# Reading the interface of a minibinder and a RelE/ParE toxin

The starting design is a 76-residue minibinder that sits against its target through helix 1, helix 2 and the loop between them. The target is a RelE/ParE family toxin from a type II toxin-antitoxin system in Actinomycetota. Every structure and binding outcome here is computed, and none is measured.

Target: MTERRDVRVSAQFFEDLDRQLDTERGHNGEPSAIDFQSIELIEIVEWFATDFDSLPPVFDGRSDYRVLIKNGILVRAMRVVGVLASDGAIELVGLDLDLRMGWD

Starting design: NKKEEKEKFVKKILDNFKKLFSLGNFKASPESAEVGLRFLKRFANYFKKQEVSEELRKEIDKFIIDEGSKLLKVIN

In silico complex, binder last:
Amino acid sequence: MTERRDVRVSAQFFEDLDRQLDTERGHNGEPSAIDFQSIELIEIVEWFATDFDSLPPVFDGRSDYRVLIKNGILVRAMRVVGVLASDGAIELVGLDLDLRMGWD
Amino acid sequence: NKKEEKEKFVKKILDNFKKLFSLGNFKASPESAEVGLRFLKRFANYFKKQEVSEELRKEIDKFIIDEGSKLLKVIN
């Protein structure tokens, strides 16, 4: 049984997002950082808040770092790392995006 | 009507931004609040560039100010 956990967004997650998406939408249909924050990030927070314990561990032999890998609404795929903090909240610490929407 | 569709889109972005701040725990610590302020600043800059009705403008401004004040209290 999994209780809902508080989710925090770390500075590292923000910086990962900032490096991968521009403030403006790209000419090839790439989403802006605003698009991602307002649409995709909400789903990410929900996944970690409700389903952290069902996510695969990142490291063998420890269960505090877990990863979400899924197709996005605006991006082809995303990989998100969350860590269980000592106070029981989940901290989002990593984000990798695959922006190749519309690949043949 | 492009202006009406733009208004609806910007409203949707605002509603999703409000939802993000209700679901995320940006008030949990000064560190979380600083991240929240960075998100808030990015949204504020985005909304300044959008041509929207005066009604929606007031709603946006109220949310940004109210949420910013809450986050600053956590930092202070």

On binder helix 1, I13, N16, K19, L20 and L23 lie along target S38, L41, I42 and E46. In the binder's loop, N25 forms a backbone hydrogen bond with target V7, and F26 touches target V9. On binder helix 2, V35, R38, F39, R42, F43 and Y46 cover a patch including target V9, F14, I34 and Q37, while binder K49 pairs with target E24.

Each mutant carries substitutions in the binder and is compared with the running best, initially the starting design.

## The charged rim and the face of helix 2

Problem: Is predicted binding lower or higher after K to R at positions 19 and 49?

Solution: Neither; it is essentially the same, so the running best stays. R19 keeps the contact with target I42 and adds a salt bridge to target E46, while R49 pairs with target E24 as lysine does. Both substitutions preserve a long, positive side chain.

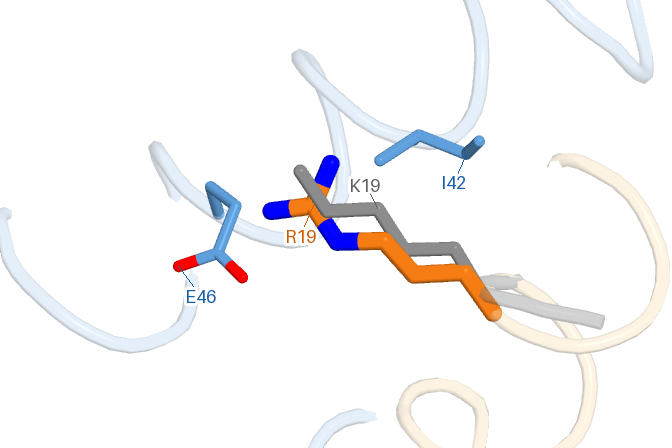
K to R at position 19 beside target I42 and E46, with the old side chain gray, the new one orange and target residues blue. Each close-up shows one of several predicted models, with close polar atoms joined by dashes; the text follows the consensus of the predictions, so the two can differ.

Problem: Do V to N at position 35 and Y to L at position 46 improve predicted binding over the running best?

Solution: No, it declines. Beforehand, V35 rests on target V9, S10 and A11, and Y46 on target I34. The mutant cannot be placed reliably, so poorer nonpolar packing is only a possible cause.

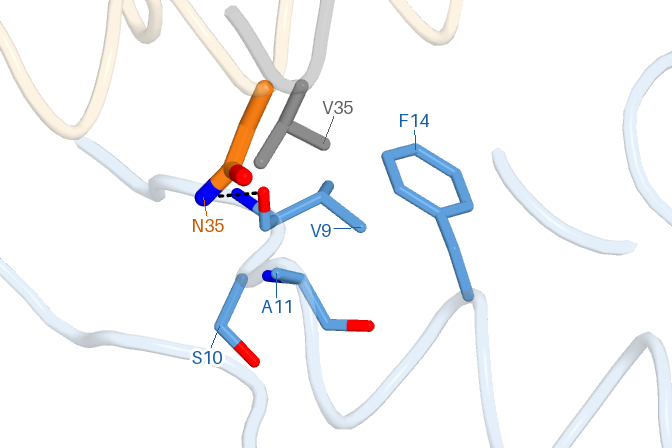
V to N at position 35, with target V9, S10, A11 and F14.

Problem: How do V to F at position 35 and F to H at position 43 alter the modelled interaction?

Solution: It is greatly diminished, and the binder's placement is uncertain. A ring may crowd valine's site at target V9, S10 and A11, while the more polar histidine may replace F43 poorly against target I34 and Q37.

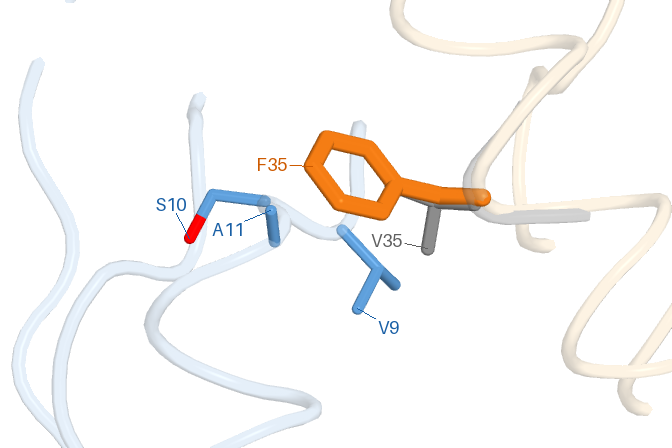
V to F at position 35, overlaid on the earlier pose beside target V9, S10 and A11.

Problem: Is computed binding lower or higher after F to T at position 39 and R to M at position 42?

Solution: Much lower. In the running best, F39 spans target V9, F14, Q37 and L41, and R42 forms a salt bridge with target D18 and a hydrogen bond with target Q37. No dependable pose emerges, but losing the ring or those polar bonds could be responsible.

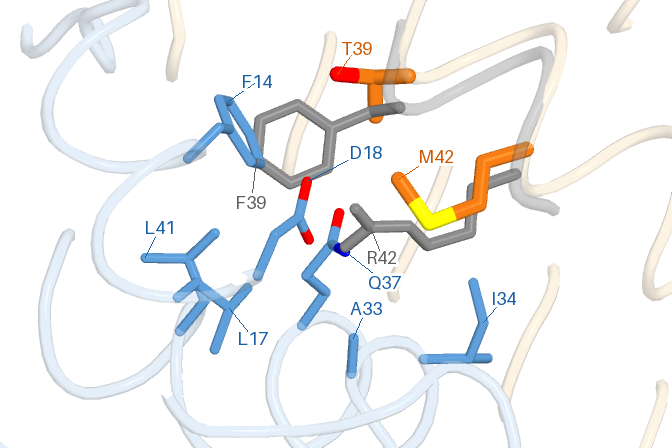
F to T at position 39 and R to M at position 42, with target F14, D18, Q37 and L41.

## The loop and its flanking helices

Problem: Compared with the running best, does G to V at position 24 improve predicted binding?

Solution: Yes, greatly, and this mutant becomes the running best. Glycine only grazes target V7, whereas valine nestles against target R8, V9 and V45, probably filling vacant space with nonpolar surface. Binder N25 also gains a hydrogen bond to target D6, although binder F26 loses touch with target V9.

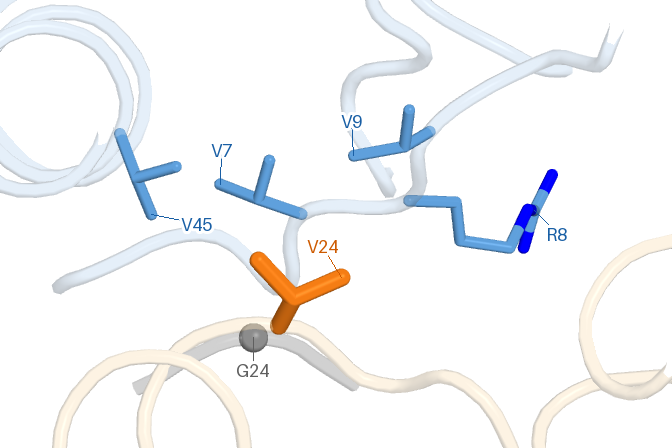
G to V at position 24, with target V7, R8, V9 and V45.

Problem: What do K to N at position 19 and L to Y at position 23 do to the predicted interaction?

Solution: They diminish it sharply. The shorter N19 hardly reaches target I42, which lysine lies against, and position 23 moves from target E46 to I42 and V45. Lost reach, lost charge or excess bulk could each contribute.

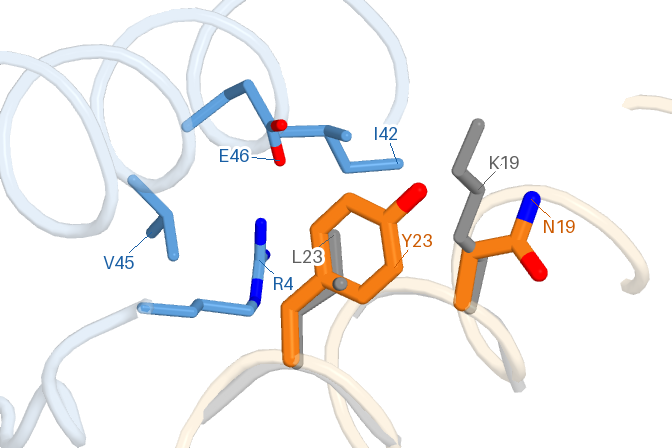
K to N at position 19 and L to Y at position 23, with target I42, V45 and E46.

Problem: Is modelled binding lower or higher after V to Y at position 35 and R to Y at position 38?

Solution: Far lower. Y35 exchanges target S10 for F14, and Y38 trades a salt bridge with target E15 for a hydrogen bond to target D18. Binder V24 and A28 lose contacts with target V9 and R8 respectively, suggesting that added bulk disturbs the loop.

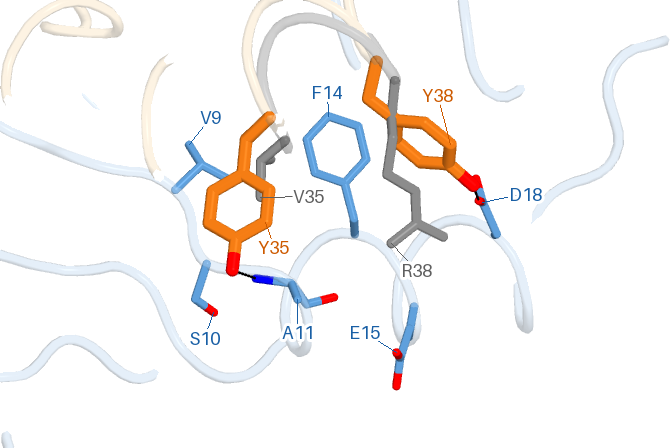
V to Y at position 35 and R to Y at position 38, with target V9, F14, E15 and D18.

Problem: Does predicted binding improve with V to D at position 24 and R to M at position 42?

Solution: No, it declines steeply, and the binder adopts a different pose. D24 pairs with target R25, and M42 meets target L74. Aspartate probably suits valine's nonpolar site poorly, and methionine cannot reproduce arginine's bonds to target D18 and Q37.

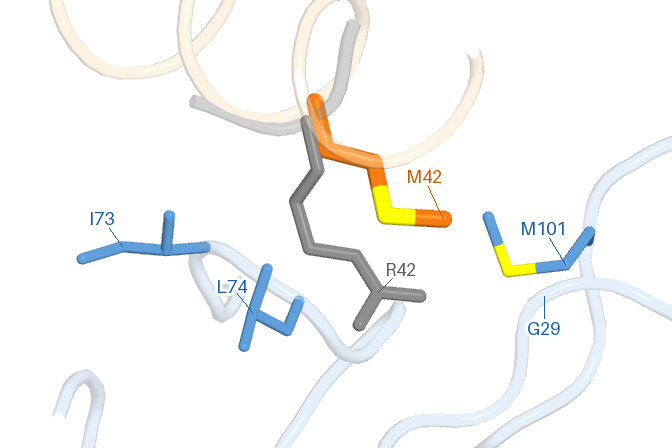
R to M at position 42 near target I73, L74 and M101, with the old binder overlaid on the new pose.

Problem: How do S to D at position 32 and F to Y at position 39 alter the computed interaction?

Solution: It is diminished. D32 turns a faint contact with target R8 into a salt bridge, but sits near the similarly charged target E91. Y39 keeps most of phenylalanine's partners but loses target L17. Repulsion or a hydroxyl in nonpolar surroundings may outweigh the new bridge.

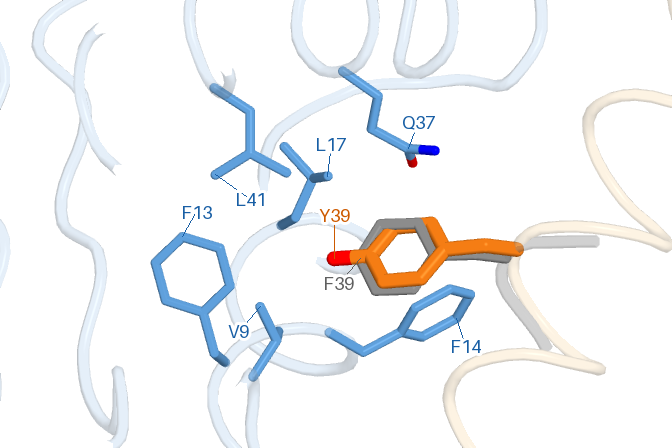
F to Y at position 39, with target V9, F14, L17, Q37 and L41.

Problem: Is binding expected to be lower or higher after I to S at position 13 and R to F at position 38?

Solution: Much lower. Serine gives up isoleucine's light touch on target I34 and S38, while F38 stays on target F14 without the salt bridge to target E15. These modest changes do not readily explain so large a drop.

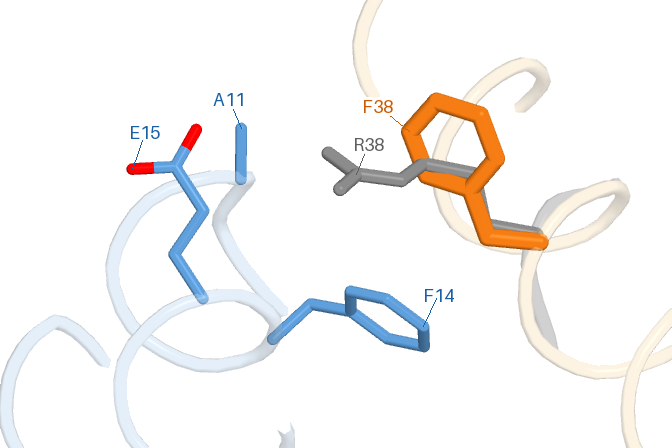
R to F at position 38, with target A11, F14 and E15.

Problem: Do V to E at position 24 and F to H at position 43 improve on the running best's predicted binding?

Solution: No, it declines severely, leaving no trustworthy pose. Glutamate would bring charge to valine's site by target V9 and V45, and histidine would add polarity beside target I34. Either could spoil the packing.

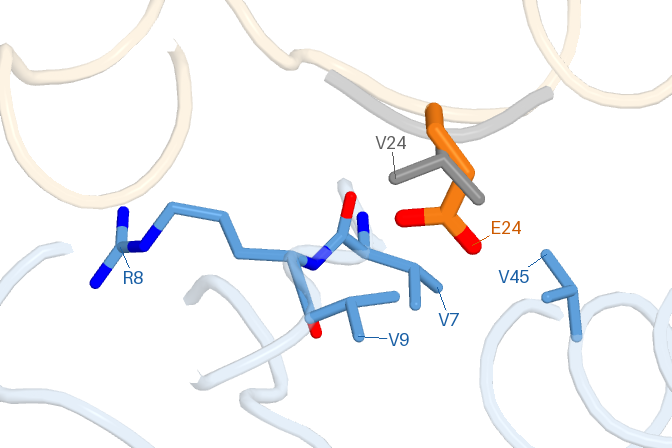
V to E at position 24, overlaid on the earlier pose beside target V7, R8, V9 and V45.

## Along the target helix from A33 to E46

Problem: How do N to G at position 16 and L to I at position 23 alter the predicted interaction?

Solution: It is enhanced, and both substitutions enter the running best. Glycine gives up asparagine's hydrogen bond to the target S38 backbone, but I23 adds target I42 and V45 to leucine's contact with target E46. Binder F9 and I13 also settle against target R25 and I34 respectively, so the pair may seat helix 1 better.

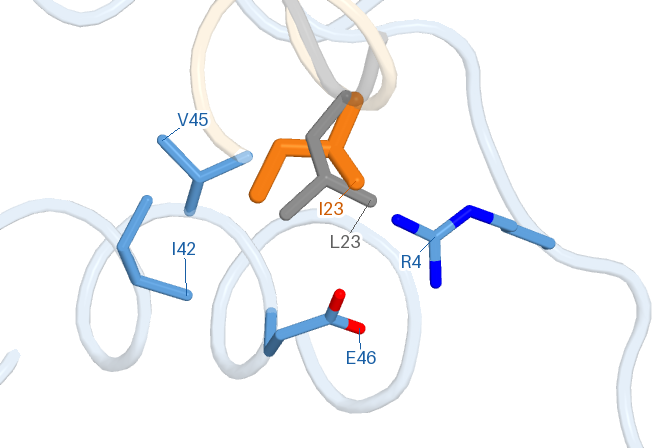
L to I at position 23, with target I42, V45 and E46.

Problem: Is computed binding lower or higher after F to L at position 17?

Solution: Neither; it is about the same, and the running best keeps F17. That ring only brushes target S38, and leucine makes no lasting contact, so there seems little to lose.

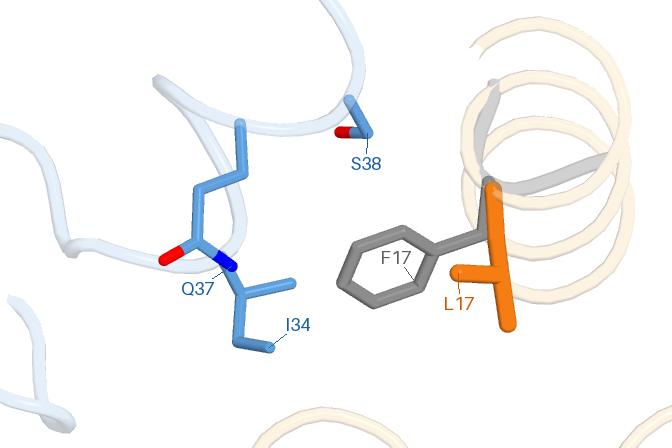
F to L at position 17, with target I34, Q37 and S38.

Problem: Does modelled binding improve with F to E at position 9 and R to Q at position 42?

Solution: Yes, it improves, and both substitutions are carried forward. E9 replaces packing against target R25 with a salt bridge. Q42 loses target A33 and I34, but keeps its contact with target F14 and hydrogen bonds to target D18 and Q37. Charge pairing at position 9 plausibly helps, though neither substitution is tested alone.

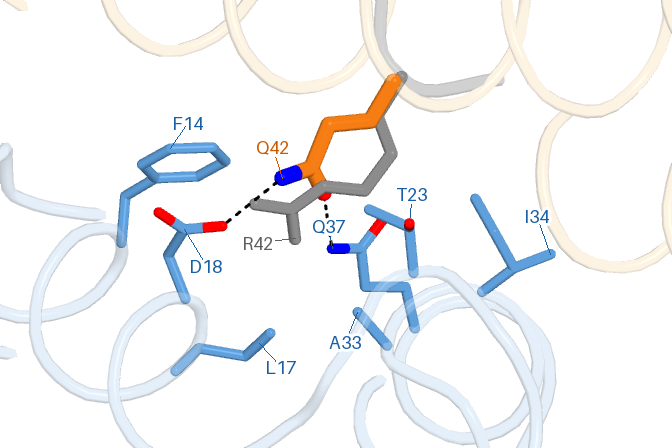
R to Q at position 42, with target F14, D18, A33, I34 and Q37.

Problem: What do E to Q at position 9 and F to W at position 17 do to the predicted interaction?

Solution: They diminish it. Neutral Q9 loses the salt bridge to target R25. W17 reaches target Q37 and S38, but binder I23 loses target E46 and binder F43 loses target I34. The larger ring apparently does not offset these losses.

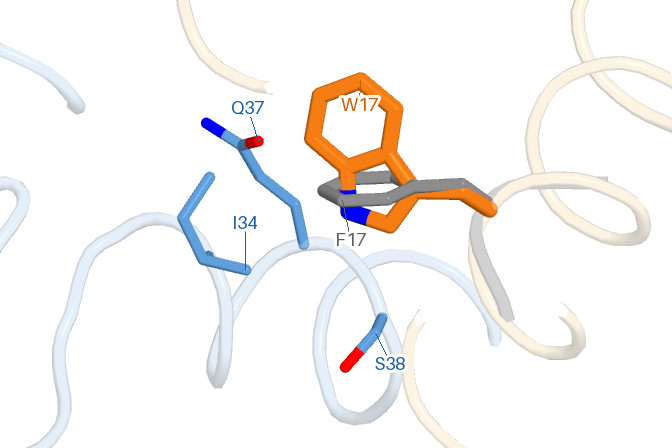
F to W at position 17, with target I34, Q37 and S38.

## Around target F14 and S38

Problem: Is predicted binding lower or higher after F to Y at position 39 and K to H at position 49?

Solution: Lower. Y39 touches the same residues as phenylalanine, while the shorter, mostly neutral H49 loses the salt bridge to target E24. The cost may come from that loss, the added hydroxyl or both.

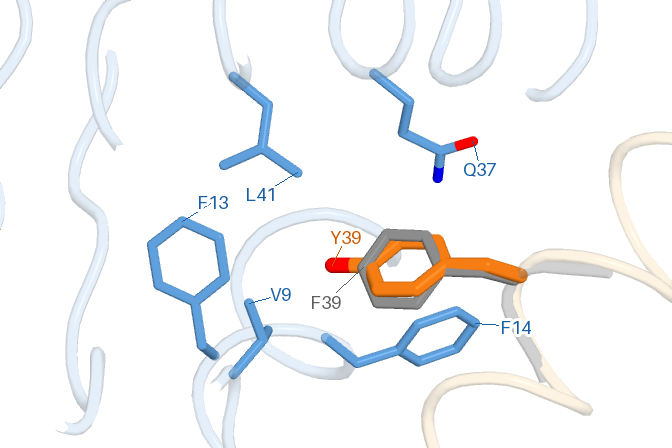
F to Y at position 39, with target V9, F13, F14, Q37 and L41.

Problem: Compared with the running best, does R to W at position 38 improve computed binding?

Solution: No, it is on a par, and arginine stays. Tryptophan loses the salt bridge to target E15 but covers target A11 as well as F14, so extra packing may compensate.

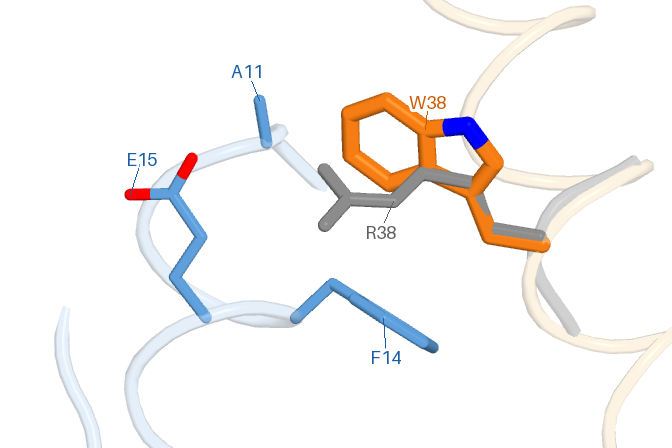
R to W at position 38, with target A11, F14 and E15.

Problem: How does G to F at position 16 alter the modelled interaction?

Solution: It is diminished. Phenylalanine presses on target S38 and I42, which glycine only skims, yet binder I23 loses target E46. The ring may keep helix 1 from seating well despite adding contacts of its own.

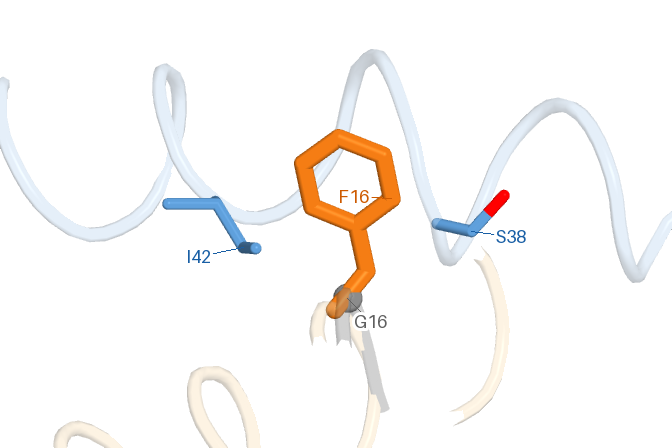
G to F at position 16, with target S38 and I42.

Problem: Is predicted binding lower or higher after V to Y at position 35 and F to Y at position 39?

Solution: Far lower. Both positions lose target V9, and Y39 also loses target L41. Binder R38 no longer pairs with target E15, and binder Q42 leaves target F14, suggesting that the tyrosines together unsettle helix 2.

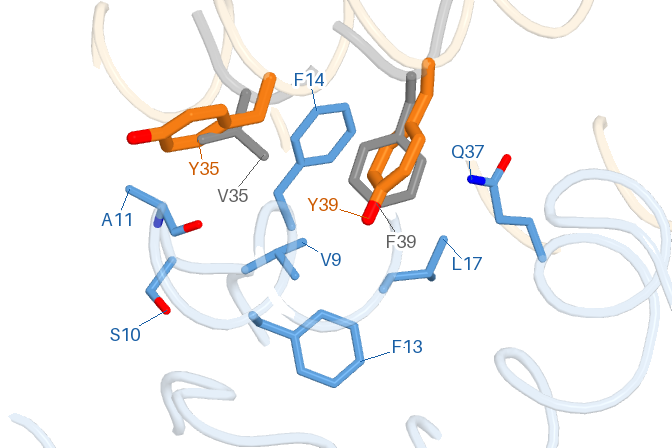
V to Y at position 35 and F to Y at position 39, with target V9, A11, F14 and Q37.

## The whole interface

The overall best design combines F to E at position 9, N to G at position 16, L to I at position 23, G to V at position 24 and R to Q at position 42. Its interface is confidently modelled, and it is predicted to bind far better than the start.

Final design: NKKEEKEKEVKKILDGFKKLFSIVNFKASPESAEVGLRFLKQFANYFKKQEVSEELRKEIDKFIIDEGSKLLKVIN

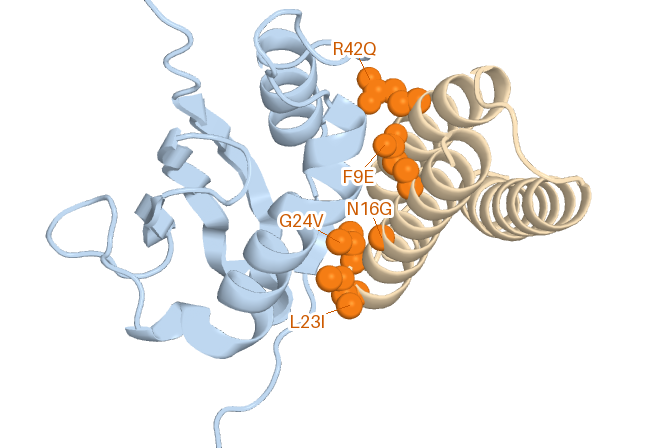
The final complex, with the target pale blue, the binder pale orange and side chains that differ from the start as orange spheres.

The predictions favor a closely fitted nonpolar core. The clearest evidence is for valine at binder position 24, against target R8, V9 and V45, beside the backbone bond from binder N25 to target V7. On helix 2, they favor compact V35 and aromatic F39 and F43, although these are only replaced in paired substitutions. On helix 1, they favor small G16 together with branched I23.

Around that core, the favored design matches polar partners: binder E9 with target R25, binder K49 with target E24, and binder Q42 with target D18 and Q37. Binder position 38 accepts arginine or tryptophan over target F14, and position 17 accepts phenylalanine or leucine.

The predictions argue against a bulky ring at binder position 16. Less certainly, since the evidence comes from pairs, they also disfavor acids at position 24, rings or asparagine at 35, threonine or tyrosine at 39, methionine at 42 and histidine at 43.